The surface this antibody Fv covers is made mostly of β-strands and loops, with hydrophobic side chains flanked by charged ones. It belongs to a DUF3343 domain-containing protein from Gudongella, and the sequence shown may be a single domain of it. No experiments stand behind what follows: all structures and binding effects are computed predictions.

Target: MKREEYGIITFESTHHAMAAESYLKGQGIFTKTIPTPRDITLSCGLSIMIIKDDIERVKEFRSKGDFRSKAIYSLVIEDGNRKLEMLE

Starting Fv: VH: QVQLQESGPGLVAPSQSLSITCTVSGFSDFYAFWNWVRQPPGKGLEWLGMILVDGQTFYNSALKSRLSISKDNSKSQVFLKMNSLHTDDTARYYCARGSLTDLLYWGQGTTVTVSS VL: DIVLTQSPASLSASVGETVTITCRASGNVSLGLAWYQQKQGKSPQLLVYYTSKLADGVPSRFSGSGSGTQYSLKINSLQPDDFGSYYCQHDYYNYETFGGGTKLEIK

A model of the two together, with the target as the first chain:
Amino acid sequence: MKREEYGIITFESTHHAMAAESYLKGQGIFTKTIPTPRDITLSCGLSIMIIKDDIERVKEFRSKGDFRSKAIYSLVIEDGNRKLEMLE
Amino acid sequence: QVQLQESGPGLVAPSQSLSITCTVSGFSDFYAFWNWVRQPPGKGLEWLGMILVDGQTFYNSALKSRLSISKDNSKSQVFLKMNSLHTDDTARYYCARGSLTDLLYWGQGTTVTVSS
Amino acid sequence: DIVLTQSPASLSASVGETVTITCRASGNVSLGLAWYQQKQGKSPQLLVYYTSKLADGVPSRFSGSGSGTQYSLKINSLQPDDFGSYYCQHDYYNYETFGGGTKLEIK
Repeated sequence: MKREEYGIITFESTHHAMAAESYLKGQGIFTKTIPTPRDITLSCGLSIMIIKDDIERVKEFRSKGDFRSKAIYSLVIEDGNRKLEMLE
Repeated sequence: QVQLQESGPGLVAPSQSLSITCTVSGFSDFYAFWNWVRQPPGKGLEWLGMILVDGQTFYNSALKSRLSISKDNSKSQVFLKMNSLHTDDTARYYCARGSLTDLLYWGQGTTVTVSS
Repeated sequence: DIVLTQSPASLSASVGETVTITCRASGNVSLGLAWYQQKQGKSPQLLVYYTSKLADGVPSRFSGSGSGTQYSLKINSLQPDDFGSYYCQHDYYNYETFGGGTKLEIK
């Protein structure tokens, strides 16, 4: 059984997503831009995926206002089945 | 169950083109980073390229001029095309689903022999 | 471009021995390395990701370590099932690179 764990950052606008990507890469955080998961509503169509281990650092940056975002989710995929949970 | 399965031509003549299809099943949706990797007989793994969820592609710089990766989300398929084949292109060709930094799911691979 | 250089290229060892395989990067690897095992005639399987994290189902006798440009895979107490080839791998801004491989053979 294989398990994948990520953070997903959602945004109000593509401008915010692009700015966040630039900021986080500057902090040495590996990011990939993805289409926003279909079960997340009222967000722009771009989201940022990060490794699980970086979630707490990203939460700290967000709380300090270092970038703008709508929400942060935990994404778990286990044996092809995914679970998405809002963290903040 | 998650499965990736490659389907290719087996034998191809030099100077022709190679087309391989990776058929994916067992994921609830098609959010992935799809990779192609090859392995010549008795040799190591060589990454060929990747297609991201948004359709953006990245290629091994040594092979970029001959490679094309595409996908069809409605059929859960990823495609590899390689032009201007040489006998050195004889290899087992794998598709692999990438996580953020690694290749977690691999197909069993399909052997392509380039020979006259 | 990051080049990954594995050593040794081949290694003979007995069941019960401890072996170490190294992977050197030509530049800093910011997210660390992955390691794969490939048994003869089979597809590669992920062993270690993010330098030291074991993939699900991988025995704890495998361990990864390293930082900067120097990385290692250690296999304690070799079992018959551990013989095969091992590859390191790094993703750098969506460009993947594999090491040249290490073939681990029974002595």

Binder residues carry H: (heavy chain) or L: (light chain), and target residues have no prefix. Numbering is sequential along each chain. Each step mutates the current lead, initially the starting Fv.

## Step 1: CDR-H1 and CDR-H3

The H:S28→G/H:L100→G variant is predicted to associate far less readily than the current lead. In the lead, H:S28 makes a backbone hydrogen bond with G80, and H:L100 nestles among Y6, F30, K32, M49, I50 and I51. The variant has no reliable pose. Glycine can still make backbone bonds but cannot fill a hydrophobic patch, so losing the leucine is the likelier cause.

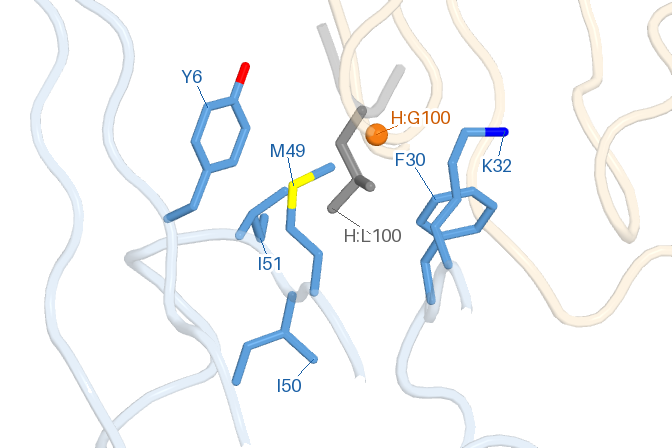
H:L100→G beside Y6, F30, K32, M49, I50 and I51, with the old side chain gray, the new one orange and target residues blue. Throughout, dashed lines are the polar contacts of just the one model drawn; the discussion ignores those that don't recur across predictions.

## Step 2: Both chains

Applied to the current lead, H:F27→L/H:L100→F/L:L31→Q/L:K53→T strongly disfavors predicted binding. The original residues touch G80, the hydrophobic patch, F30 and D53, respectively. No dependable pose emerges. Threonine cannot keep the salt bridge to D53, and phenylalanine may crowd the patch, but these effects cannot be separated.

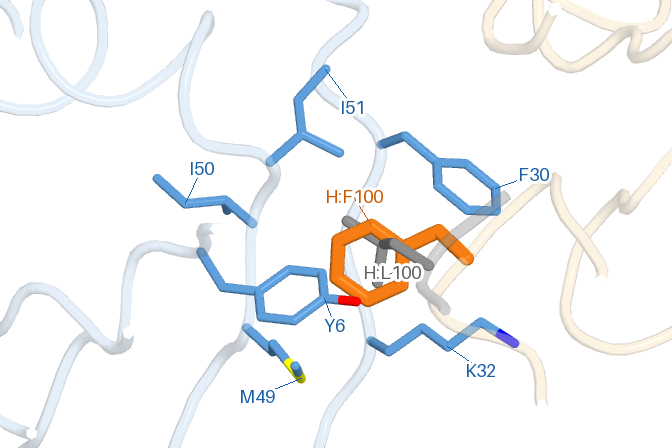
H:L100→F with Y6, F30, K32, M49, I50 and I51.

## Step 3: Two aromatic positions

In the H:F33→I/L:Y50→G variant, the modelled bond with the target is far weaker than in the current lead. H:F33 lies against K32, I34 and M49, and L:Y50 against I51. The variant's placement is uncertain, but removing both rings plausibly leaves too little surface to cover these strand residues.

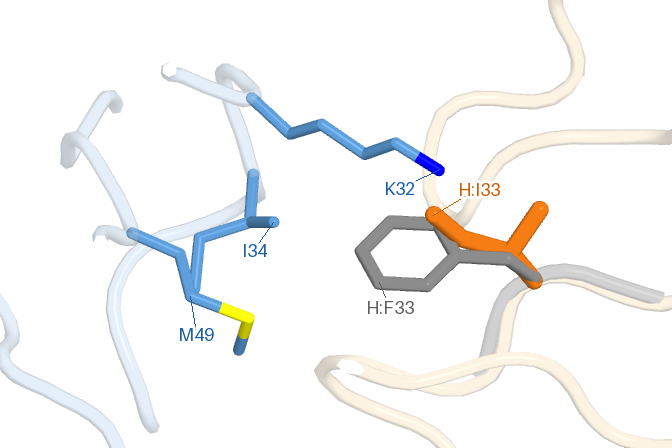
H:F33→I, laid onto the earlier design's pose, with K32, I34 and M49.

## Step 4: CDR-H3 and CDR-L2

The H:L100→I/H:L104→F/L:Y50→G/L:D56→L variant is expected to associate less readily than the current lead. Besides altering the residue in the hydrophobic patch, it replaces H:L104, which rests on K2 and E4, and removes the ring covering I51. L:D56 only grazes the target's N-terminus. Without a trustworthy pose, the cause stays open.

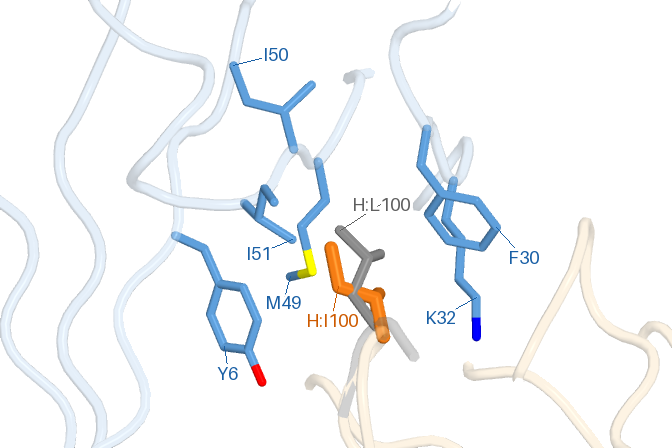
H:L100→I with Y6, F30, K32, M49, I50 and I51.

## Step 5: The heavy chain

Introducing H:G26→P/H:D29→S/H:F33→V/H:R97→H heavily disfavors computed binding, and the complex cannot be placed with confidence. In the lead, H:D29 pairs with R82 and H:R97 with E4. Serine is uncharged and histidine mostly so, which probably sacrifices both salt bridges. Valine also offers less surface than H:F33, and proline may constrain the loop near D79 and G80.

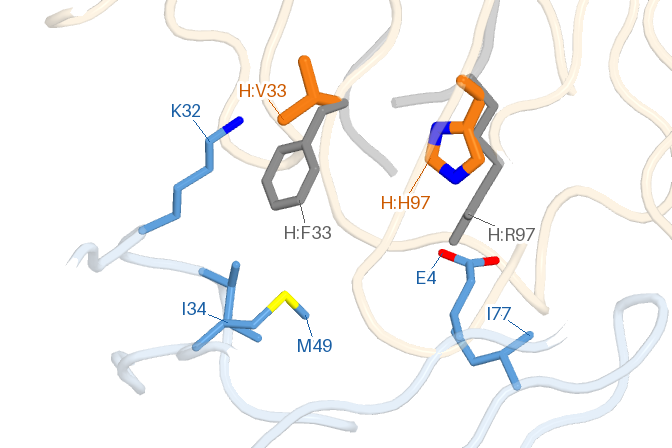
H:F33→V/H:R97→H, laid onto the earlier design's pose, with E4, K32, I34, M49 and I77.

## Step 6: CDR-H1 and CDR-H2

With H:Y31→F/H:F58→N, the predicted bond with the target is far stronger than in the current lead. H:Y31 lies against P37, while phenylalanine reaches both P37 and I34. Dropping the hydroxyl may let the ring settle on this nonpolar surface.

Neither residue at H:58 contacts the target steadily, though an indirect contribution is possible. Elsewhere, L:N94 gains a hydrogen bond to K32, and H:F33 loses touch with M49. Both mutations enter the lead.

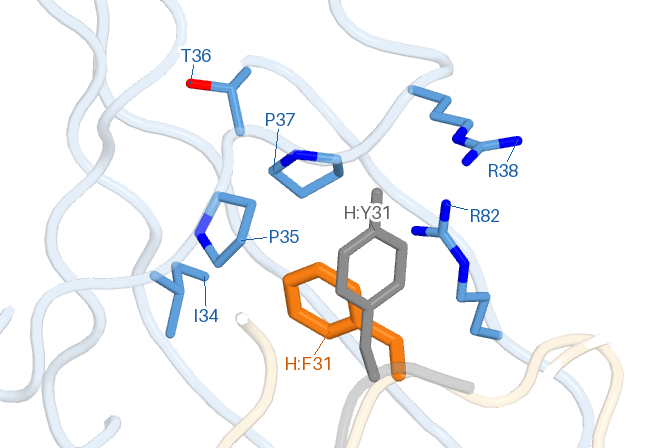
H:Y31→F with I34, P35, T36, P37, R38 and R82.

## Step 7: CDR-H2 and CDR-L1

The H:L52→E/H:V53→I/H:D54→S/L:S30→R variant is predicted to associate more readily than the current lead. H:L52 has no steady contact, whereas glutamate forms a salt bridge with K32. The larger isoleucine at H:53 keeps P35 and adds I34 and M49. H:S54 stays against P35, and L:R30 merely brushes G28, I29 and F30.

Nearby, H:F31 gains M49 and L75, and H:F33 trades I34 for M49. Hydrogen bonds from H:S28 to G80 and H:L100 to K32 drop out, though the former reappears in other models of this design. Charge pairing and fuller packing plausibly explain the gain, but no mutation is isolated. All four are carried forward.

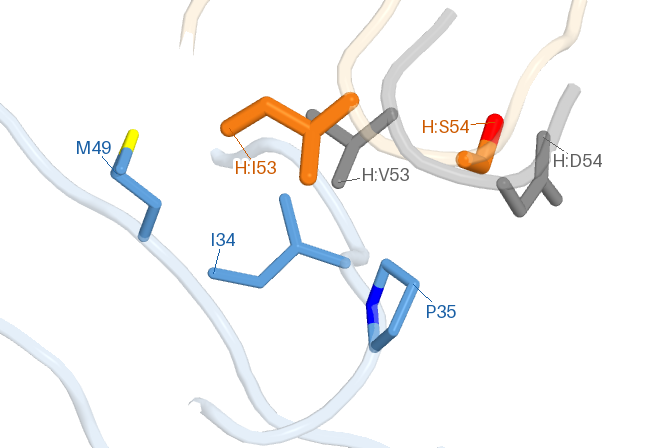
H:V53→I/H:D54→S with I34, P35 and M49.

## Step 8: Near the target's N-terminus

Applied to the current lead, H:S28→D/H:L104→V/H:Y105→L/L:D56→Q disfavors modelled binding. The shorter H:V104 still touches K2 but loses E4 and the backbone hydrogen bond to K2. H:L105 gives up tyrosine's contact with K2, H:D28 only skims G80, and L:Q56 remains peripheral. H:V2 also leaves D79. A new contact between L:Y92 and F30 apparently cannot offset this looser edge.

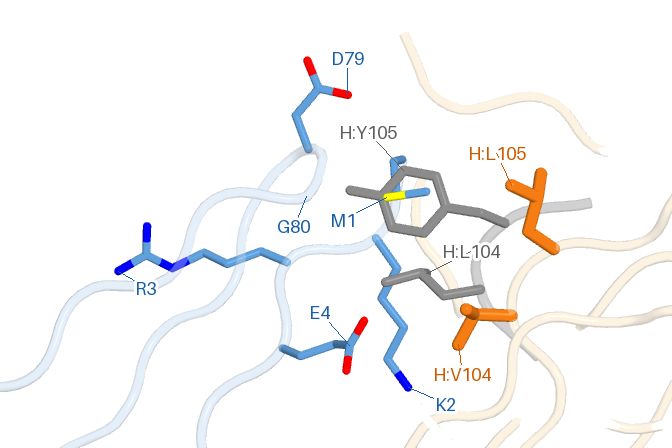
H:L104→V/H:Y105→L with M1, K2, R3, E4, D79 and G80.

## Step 9: Within CDR-H3

In the H:S99→G/H:T101→L variant, the computed bond with the target is about as strong as in the current lead. Leucine lies against F30 and I51, where threonine only brushes I51. Glycine, however, gives up most of serine's contact with Y6, and H:F31 loses M49. Gains and losses may cancel, and the lead is unchanged.

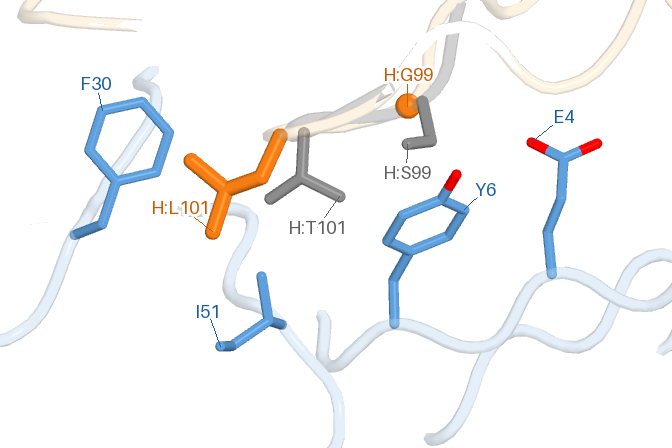
H:S99→G/H:T101→L with E4, Y6, F30 and I51.

## Step 10: Four loops

The H:F27→N/H:S99→I/L:L31→D/L:K53→N variant is expected to associate far less readily than the current lead. No reliable pose is found. Polar residues replace the nonpolar partners of G80 and F30, and D53 loses its paired positive charge. Branched isoleucine may also be too large beside Y6.

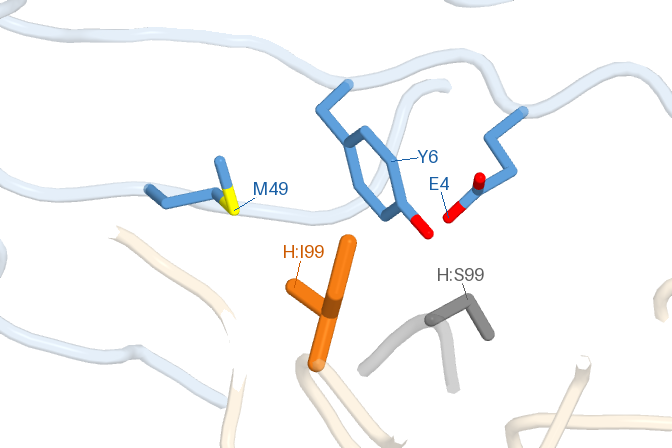
H:S99→I with E4, Y6 and M49.

## Step 11: CDR-H1, CDR-H3 and CDR-L1

Adding H:D29→L/H:F31→W/H:L100→I/L:L31→R sharply disfavors predicted binding. H:I100 keeps all the leucine's packing partners, so the trouble probably lies elsewhere. H:L29 loses the salt bridge to R82. H:W31 retains P37 and L75 but exchanges I34 and M49 for I77 and R82, and H:I53 leaves P35. L:R31 abandons F30 and pairs with the target's D54, at the price of approaching the like-charged R57.

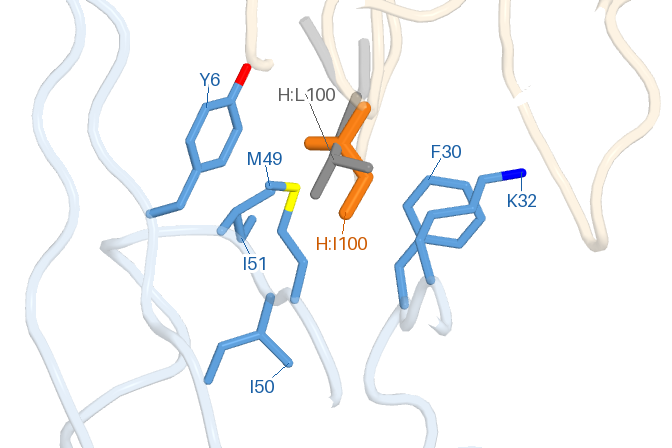
H:L100→I with Y6, F30, K32, M49, I50 and I51.

## Step 12: Around the rim

With H:G26→E/H:Y105→L/L:R30→S/L:Y50→W, the modelled bond with the target is much weaker than in the current lead. The pose is uncertain, so explanations are tentative. Glutamate brings negative charge near D79, K2 loses its tyrosine partner, and tryptophan may fit poorly against I51. L:R30 has only glancing contacts to lose.

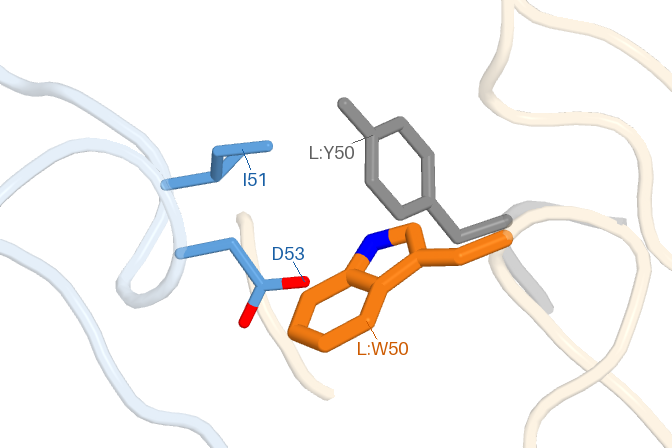
L:Y50→W, laid onto the earlier design's pose, with I51 and D53.

## Step 13: CDR-H1, CDR-H3 and CDR-L2

The H:F27→L/H:S99→I/H:L100→W/L:D56→L variant is predicted to associate far less readily than the current lead, and yields no dependable pose. Enlarging neighboring residues over Y6 and the hydrophobic patch may overfill the site, echoing steps 2 and 10. The changes near G80 and the N-terminus could also contribute.

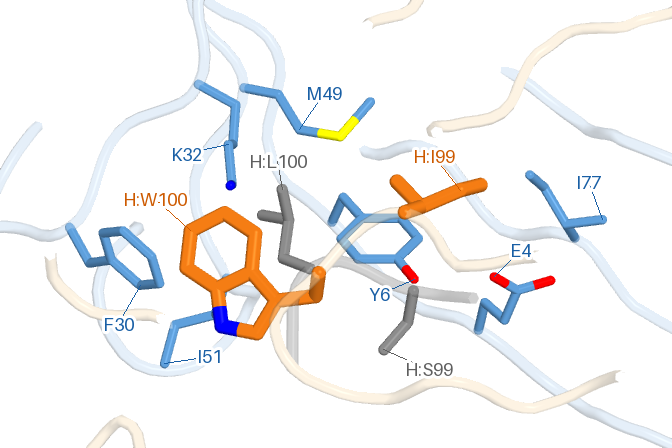
H:S99→I/H:L100→W with E4, Y6, F30, K32, M49, I51 and I77.

## Step 14: The flanks of CDR-H3

Applied to the current lead, H:G98→Y/H:L104→I strongly disfavors computed binding. H:G98 sits just within reach of E4 and Y6, where a ring may have no room. Isoleucine branches closer to the backbone than leucine and could disturb the fit against K2 and E4. With no reliable pose, both ideas remain inferences.

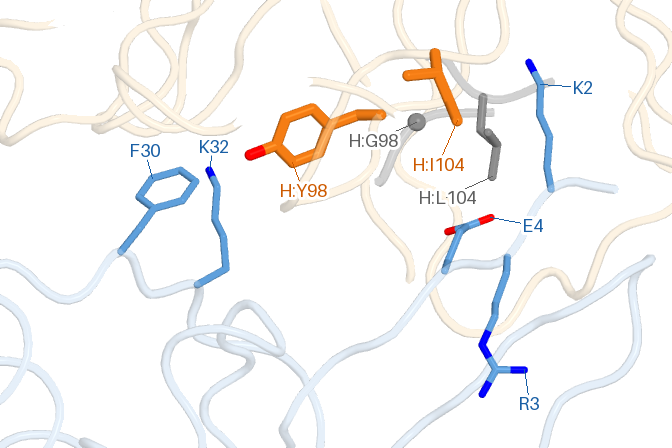
H:G98→Y/H:L104→I with K2, R3, E4, F30 and K32.

## Step 15: CDR-H3 and CDR-L1

In the H:L100→I/L:G32→A variant, the predicted bond with the target is about as strong as in the current lead. Isoleucine again keeps the leucine's packing partners. Alanine reaches F30, which glycine does not steadily touch, and L:Y50 also gains F30. Meanwhile, H:F31 loses M49 and L75, and H:F33 loses M49. Packing seems redistributed rather than improved, so the lead stands.

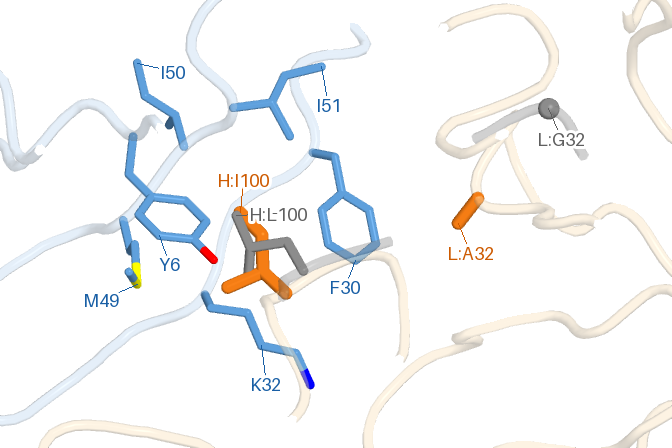
H:L100→I/L:G32→A with Y6, F30, K32, M49, I50 and I51.

## What this target wants from a binder

The best design is the lead from step 7, carrying H:Y31→F/H:L52→E/H:V53→I/H:D54→S/H:F58→N/L:S30→R. Its interface is confidently modelled, and it is predicted to bind far better than the starting Fv.

Final Fv: VH: QVQLQESGPGLVAPSQSLSITCTVSGFSDFFAFWNWVRQPPGKGLEWLGMIEISGQTNYNSALKSRLSISKDNSKSQVFLKMNSLHTDDTARYYCARGSLTDLLYWGQGTTVTVSS VL: DIVLTQSPASLSASVGETVTITCRASGNVRLGLAWYQQKQGKSPQLLVYYTSKLADGVPSRFSGSGSGTQYSLKINSLQPDDFGSYYCQHDYYNYETFGGGTKLEIK

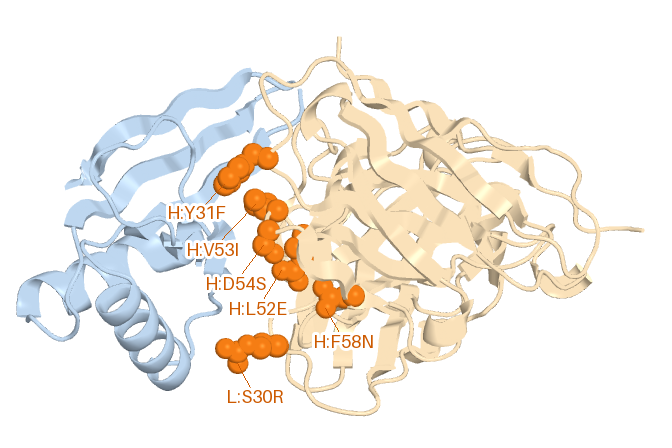
The whole final complex, with the target pale blue, the binder pale orange and side chains that differ from the start as orange spheres.

The predictions favor a medium aliphatic residue at H:100, leucine or isoleucine, in the patch around Y6, F30, M49 and I51, with small residues at H:98 and H:99. They favor phenylalanines at H:31 and H:33 and isoleucine at H:53 over the neighboring surface formed by I34, P35, P37, M49 and L75. L:L31 and L:Y50 cover F30 and I51, while H:L104 and H:Y105 hold the edge at K2.

Around this core, the favored design matches charges: H:E52 with K32, H:D29 with R82, H:R97 with E4 and L:K53 with D53.

The predictions argue against emptying or overfilling the H:100 site, shrinking the residues that cover the strands and K2, removing charge partners, or putting polar residues at L:31. Because every mutation is tested alongside others, these preferences are firmer for combinations than for any single position.